Student: What is the target, and where does the binder sit?

Tutor: It is a DsrE/DsrF/DsrH-like protein from Micrococcales, possibly a single domain of it. The site consists of helical surfaces and an adjoining loop.

Student: Here is the target sequence: MSDLKIAVVILETLENNNARVYRGLKTALEFKAAGDDVIVMFDGSGVETLAKIADAGHPMNGLISALGDTIIGACEFCAKSHKVFEPIRDGGFPLLSDNGGEASVRKLVVDGYQIMNF

And here is the starting minibinder, 63 residues long: RRFEEFSPEDQRLIRTLRRRLREEGETSEIIMGIAMDLYEENGPFSPAFAERYNAAYAERFLN

Structure prediction before any mutation:
């Protein structure tokens, strides 16, 4: 029985380092395939990454589909400041605001998740 | 789906991906890199190609 709890936080952009984005998504898939409690969150500049790969014509879109409900959402403040709020909302992804309008990483740690930043 | 059922544009993309795969190896990282290069050169994949590519990728590398 798996008891690992992992939060994969995507901070990187495709423009700066698409390979790092890819590694983070694949890492989350490895934990998911093992039956672990894995979640994926897009934070900081990484909200731009979600906005792009949520498009069905993007080569990484299949990774988003395979991750499914493990993707808990993106930082709301970051999505607004990076001007990707609407595409993320319209793509059906939650916008997280439980830290004063931002996503709370501390809450994930309180809930028992080990944090892996990409 | 058979190759002949794809549009001419998608056929060119498929041929390019197949050719680069033979020259570059077969890891999921290499295949994704080639697909990203094609995306950057040509824009979003057509719906028909995206469906086929994503299904094949998942079957080969994600199950």

How do they meet?

Tutor: All structures and outcomes here are computed predictions, untested by experiment. The binder's second and third helices and the loop between them face the target around Tyr22 and Gly57 to Leu63. Each step changes the parent sequence, meaning the best design so far.

Student: The first step is p.Asn54Tyr, in helix 3, where asparagine rests against target Gly62. What happens?

Tutor: The modelled interaction gets weaker, so Asn54 stays. The variant cannot be placed reliably on the target; perhaps the ring is too bulky here.

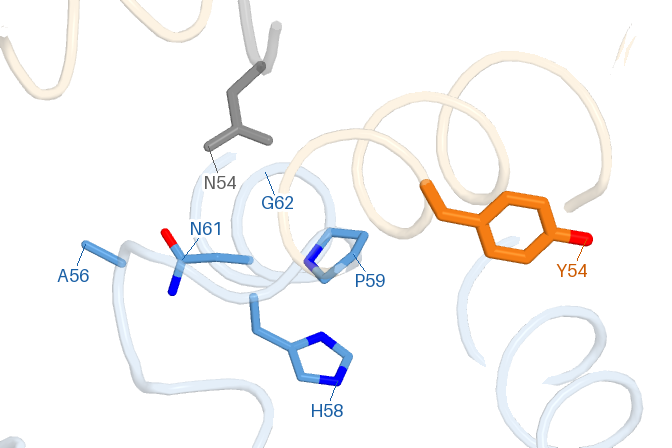
Binder p.Asn54Tyr overlaid on the parent's pose, with the old side chain gray, the new one orange, and target residues including Pro59, Asn61 and Gly62 blue. Here and below, any dashes link polar atoms that lie close in one sampled model; only those that persist from model to model count as bonds in the text.

Student: What about p.Glu26Ser, at a loop position with no steady target contact?

Tutor: By the model, this design is more likely to bind, and it becomes the parent sequence. Serine makes no lasting contact either, so the contacts leave the gain unexplained.

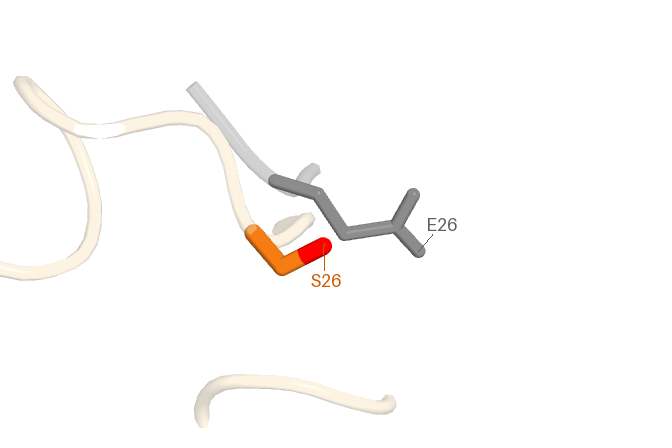
Binder p.Glu26Ser, with no target residue near enough to draw.

Student: And p.Thr16Ile, in helix 1, where threonine has no regular partner on the target?

Tutor: The modelled interaction gets much weaker, and Thr16 stays. No dependable pose emerges. An effect on the binder's own fold is possible, but that is a guess.

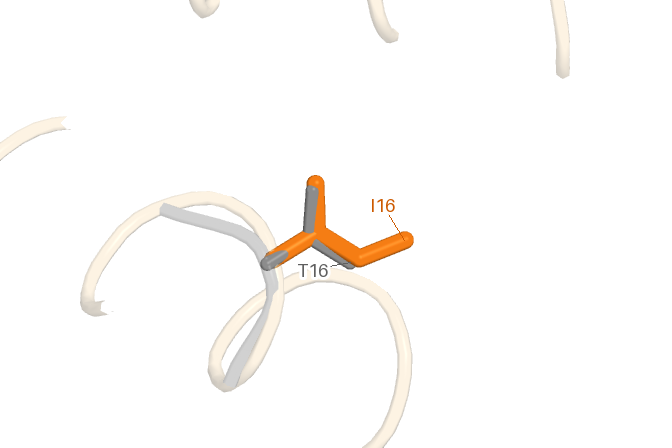
Binder p.Thr16Ile overlaid on the parent's pose, with no target residue nearby.

Student: In helix 2, Ser28 hydrogen-bonds to target Tyr22 through backbone and side chain. What does p.Ser28Trp do?

Tutor: Predicted binding is about the same, so serine remains. Tryptophan lies against target Tyr22, Arg23 and Lys26, and binder Tyr53 gains a hydrogen bond to the target's Pro59 backbone. The new contacts may simply offset the lost bonds.

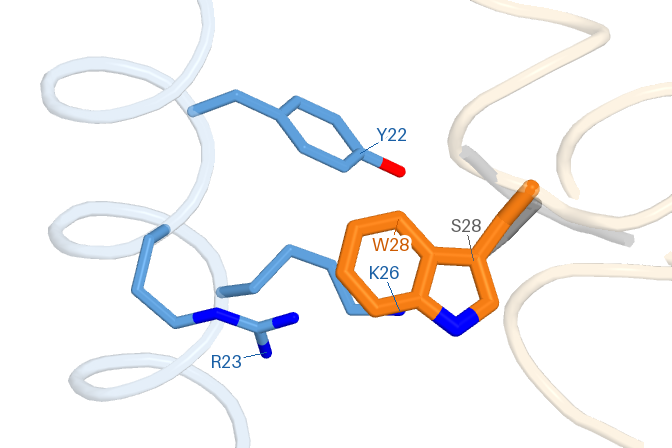
Binder p.Ser28Trp beside target Tyr22, Arg23 and Lys26.

Student: Tyr53, in helix 3, leans on target Pro59. How does p.Tyr53Arg fare?

Tutor: It is far less likely to bind, by the model, and is dropped. Its placement is uncertain, but a flexible, charged side chain probably replaces a ring poorly beside nonpolar proline.

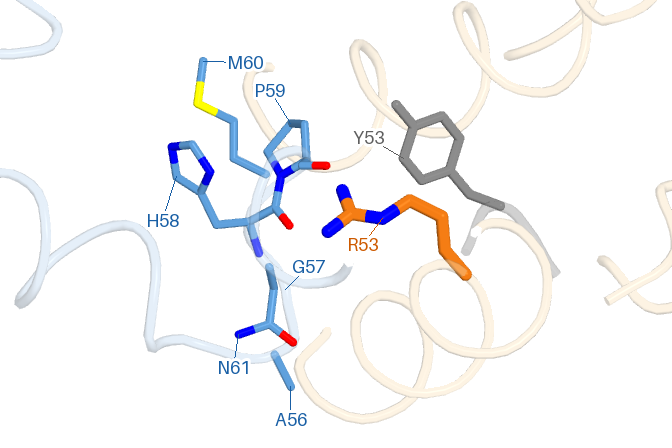
Binder p.Tyr53Arg overlaid on the parent's pose, beside target Ala56 to Asn61.

Student: And p.Tyr53Leu, at that same contact with Pro59?

Tutor: The modelled interaction weakens, so tyrosine stays. Leucine only grazes Pro59, although binder Phe61 gains contact with target Leu29. Being hydrophobic is apparently not enough here.

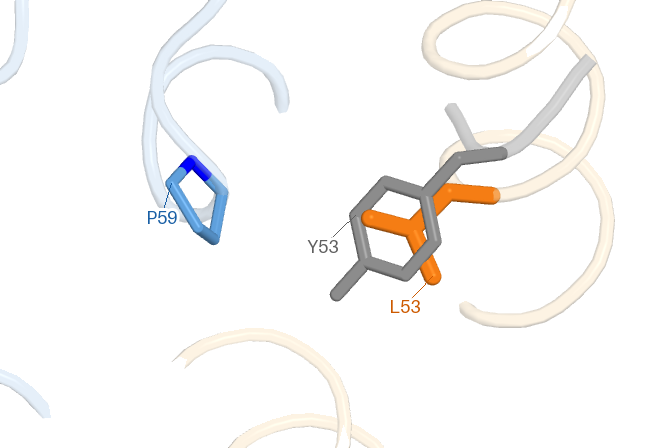
Binder p.Tyr53Leu beside target Pro59.

Student: Its neighbour Arg52 makes no consistent target contact. What comes of p.Arg52Trp?

Tutor: A stronger modelled interaction, and the substitution joins Ser26 in the parent sequence. Tryptophan has no steady contact itself, but binder Met36 picks up target Asn18, and binder Phe61 meets target Leu63. The benefit may be indirect, through how the helices settle.

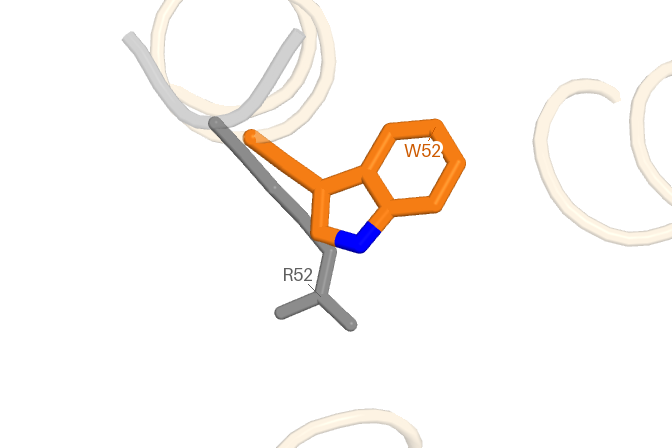
Binder p.Arg52Trp, with no target residue within drawing range.

Student: In this parent, binder Ser28 only brushes target Tyr22 and Lys26. What about p.Ser28Tyr?

Tutor: The model makes binding less likely, and serine is retained. Tyrosine presses against both residues, but binder Met36 loses target Asn18. Since tryptophan was tolerated earlier, bulk alone seems an insufficient explanation; this ring may disturb the fit elsewhere.

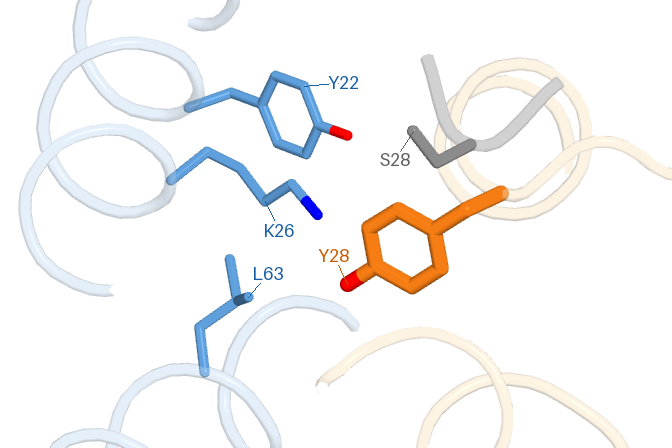
Binder p.Ser28Tyr beside target Tyr22, Lys26 and Leu63.

Student: Binder Tyr53 now both touches target Pro59 and hydrogen-bonds to its backbone. What does p.Tyr53Phe change?

Tutor: The modelled interaction is essentially unchanged, and the parent stands. Phenylalanine loses the hydrogen bond and only skims Pro59, so the hydroxyl seems dispensable. Given the leucine and arginine results, the aromatic ring may be what counts, perhaps by supporting the binder's own packing.

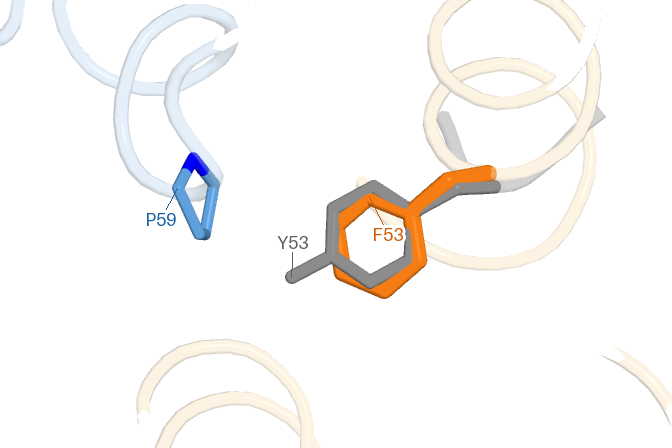
Binder p.Tyr53Phe beside target Pro59.

Student: Met36, in helix 2, nestles among target Asn18, His58, Pro59 and Met60. How does p.Met36Glu turn out?

Tutor: Binding becomes much less likely, by the model, so it is discarded. Glutamate hydrogen-bonds to Asn18 and still touches Pro59, but loses His58 and Met60. Putting a charge in this partly nonpolar patch is probably costly.

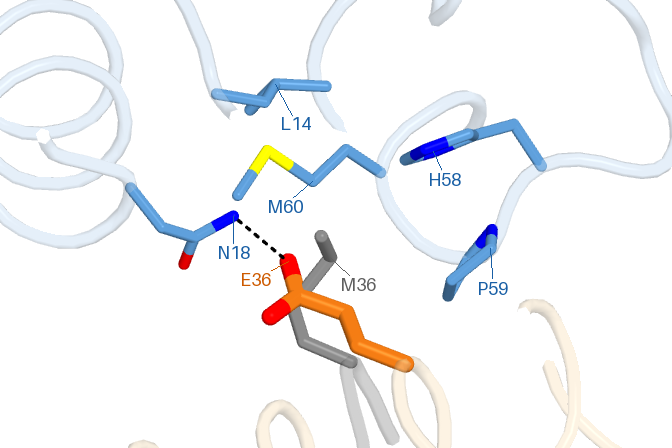
Binder p.Met36Glu among target Leu14, Asn18, His58, Pro59 and Met60.

Student: And p.Met36Asn, starting from those same contacts?

Tutor: The modelled interaction gets weaker, and methionine stays. Asparagine offers only a hydrogen bond to Asn18. Both substitutions suggest that polar bonding cannot replace methionine's nonpolar reach, with a neutral side chain costing less than a charged one.

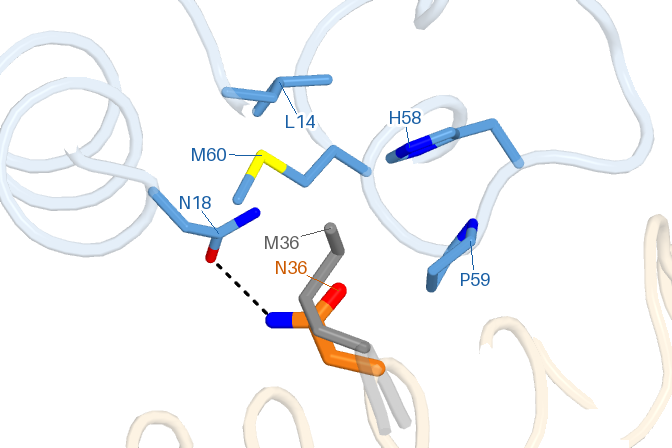
Binder p.Met36Asn among target Leu14, Asn18, His58, Pro59 and Met60.

Student: Ile31, also in helix 2, has no persistent target contact. What follows from p.Ile31Met?

Tutor: The modelled interaction strengthens, making this the parent sequence. Methionine has no steady contact either, but helix 3 engages differently. Binder Tyr57 gains a hydrogen bond to target Tyr22 and contact with Leu63. Binder Phe61 loses target Leu63 and its backbone hydrogen bond to Lys26, while binder Leu62 leaves target Ala66. Internal repacking may favor Tyr57.

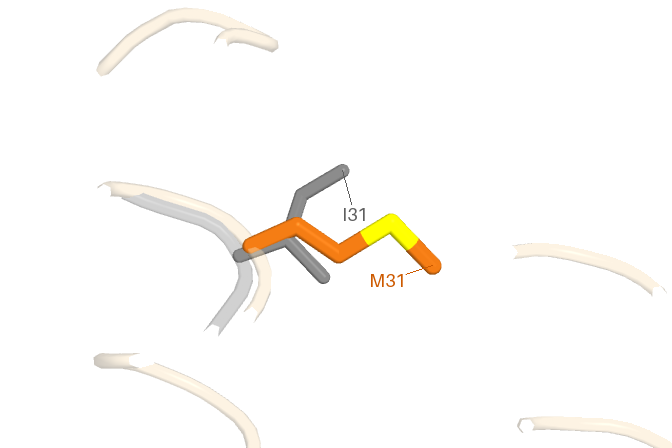
Binder p.Ile31Met, with no target residue close enough to show.

Student: Ala35, in helix 2, sits against target Pro59. What does p.Ala35Trp do?

Tutor: By the model, it is far less likely to bind, so alanine stays. There is no trustworthy pose to inspect, but tryptophan probably cannot fit where a methyl group does.

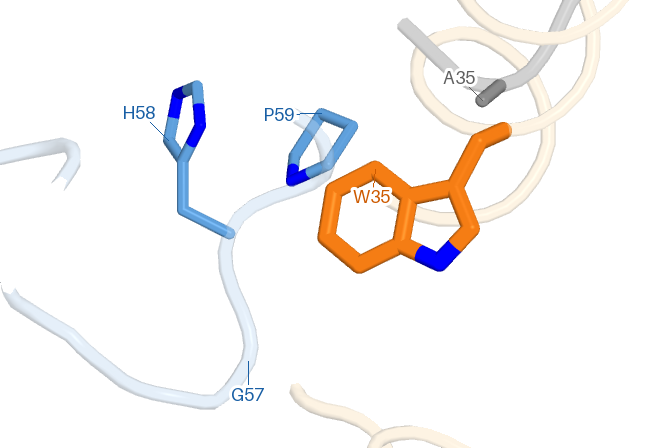
Binder p.Ala35Trp beside target Gly57, His58 and Pro59.

Student: In the binder's loop, Phe45 touches target Gly57 and Pro59, with a backbone-to-backbone hydrogen bond to Gly57. What about p.Phe45Asn?

Tutor: The modelled interaction weakens sharply, and Phe45 is kept. Asparagine holds no steady contact, and the binder shifts position. The ring likely anchors the loop so that the backbones can pair.

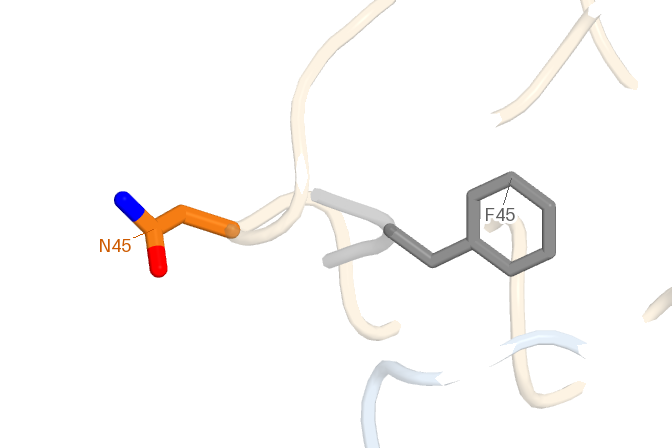
Binder p.Phe45Asn, with the parent overlaid on the new pose and no target residue close enough to draw.

Student: Back at binder Ala35, against target Pro59, how does p.Ala35Lys fare?

Tutor: It is much less likely to bind, by the model, and is set aside. Lysine still touches Pro59, but binder Tyr53 loses that proline, and binder Tyr57 loses target Tyr22 and Leu63. As with tryptophan, a larger side chain seems to prevent close approach.

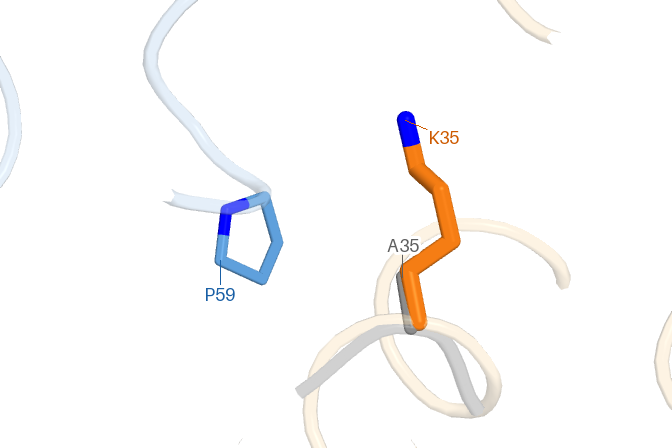
Binder p.Ala35Lys beside target Pro59.

Student: Tyr39, in helix 2, covers target His58 and Pro59. What happens with p.Tyr39Glu?

Tutor: The modelled interaction is weaker, leaving the parent unchanged. Glutamate keeps Pro59 but loses His58, which plausibly prefers a broad aromatic face.

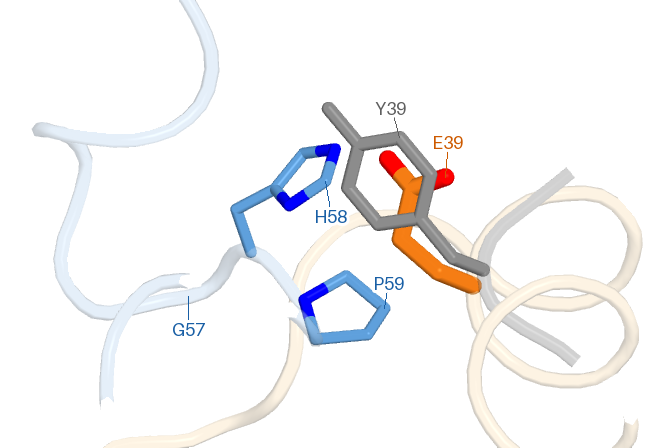
Binder p.Tyr39Glu beside target Gly57, His58 and Pro59.

Student: Which design is best overall?

Tutor: The one carrying p.Glu26Ser + p.Ile31Met + p.Arg52Trp, which by the model is far more likely to bind than the start and has a confidently predicted interface. Its sequence is: RRFEEFSPEDQRLIRTLRRRLREEGSTSEIMMGIAMDLYEENGPFSPAFAEWYNAAYAERFLN

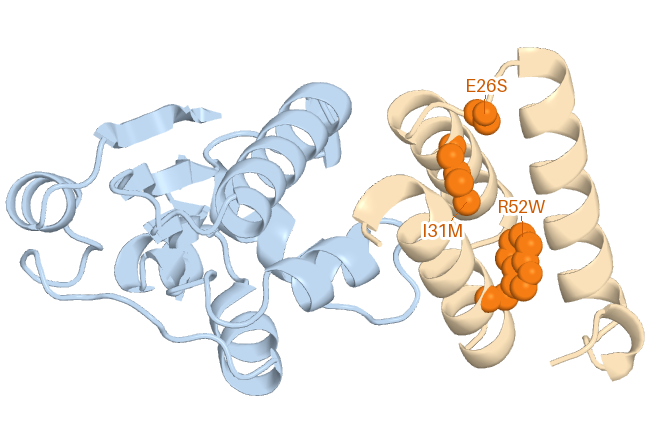
The final complex, with the target pale blue, the binder pale orange, and side chains that differ from the start as orange spheres.

Student: So what does this target want from a binder?

Tutor: The predictions favor a snug, largely nonpolar surface around target Pro59: small Ala35, flexible Met36, and aromatic rings at binder positions 39, 45 and 53, where the last can be tyrosine or phenylalanine. Binder Pro44 and Phe45 hold target Gly57.

Nearby, binder Ser28 and Tyr57 hydrogen-bond to target Tyr22. Binder Met32 spans target Tyr22, Pro59 and Met60, and binder Glu29 forms a salt bridge with target Arg23, though no step tests positions 29, 32, 44 or 57.

The predictions argue against bulk at binder position 35, polar or charged replacements at 36, 39, 45 and 53, leucine at 53, and tyrosine at 28 or 54. Every gain comes from a position without steady target contact, so such positions deserve exploring, although p.Thr16Ile shows that they can also be costly.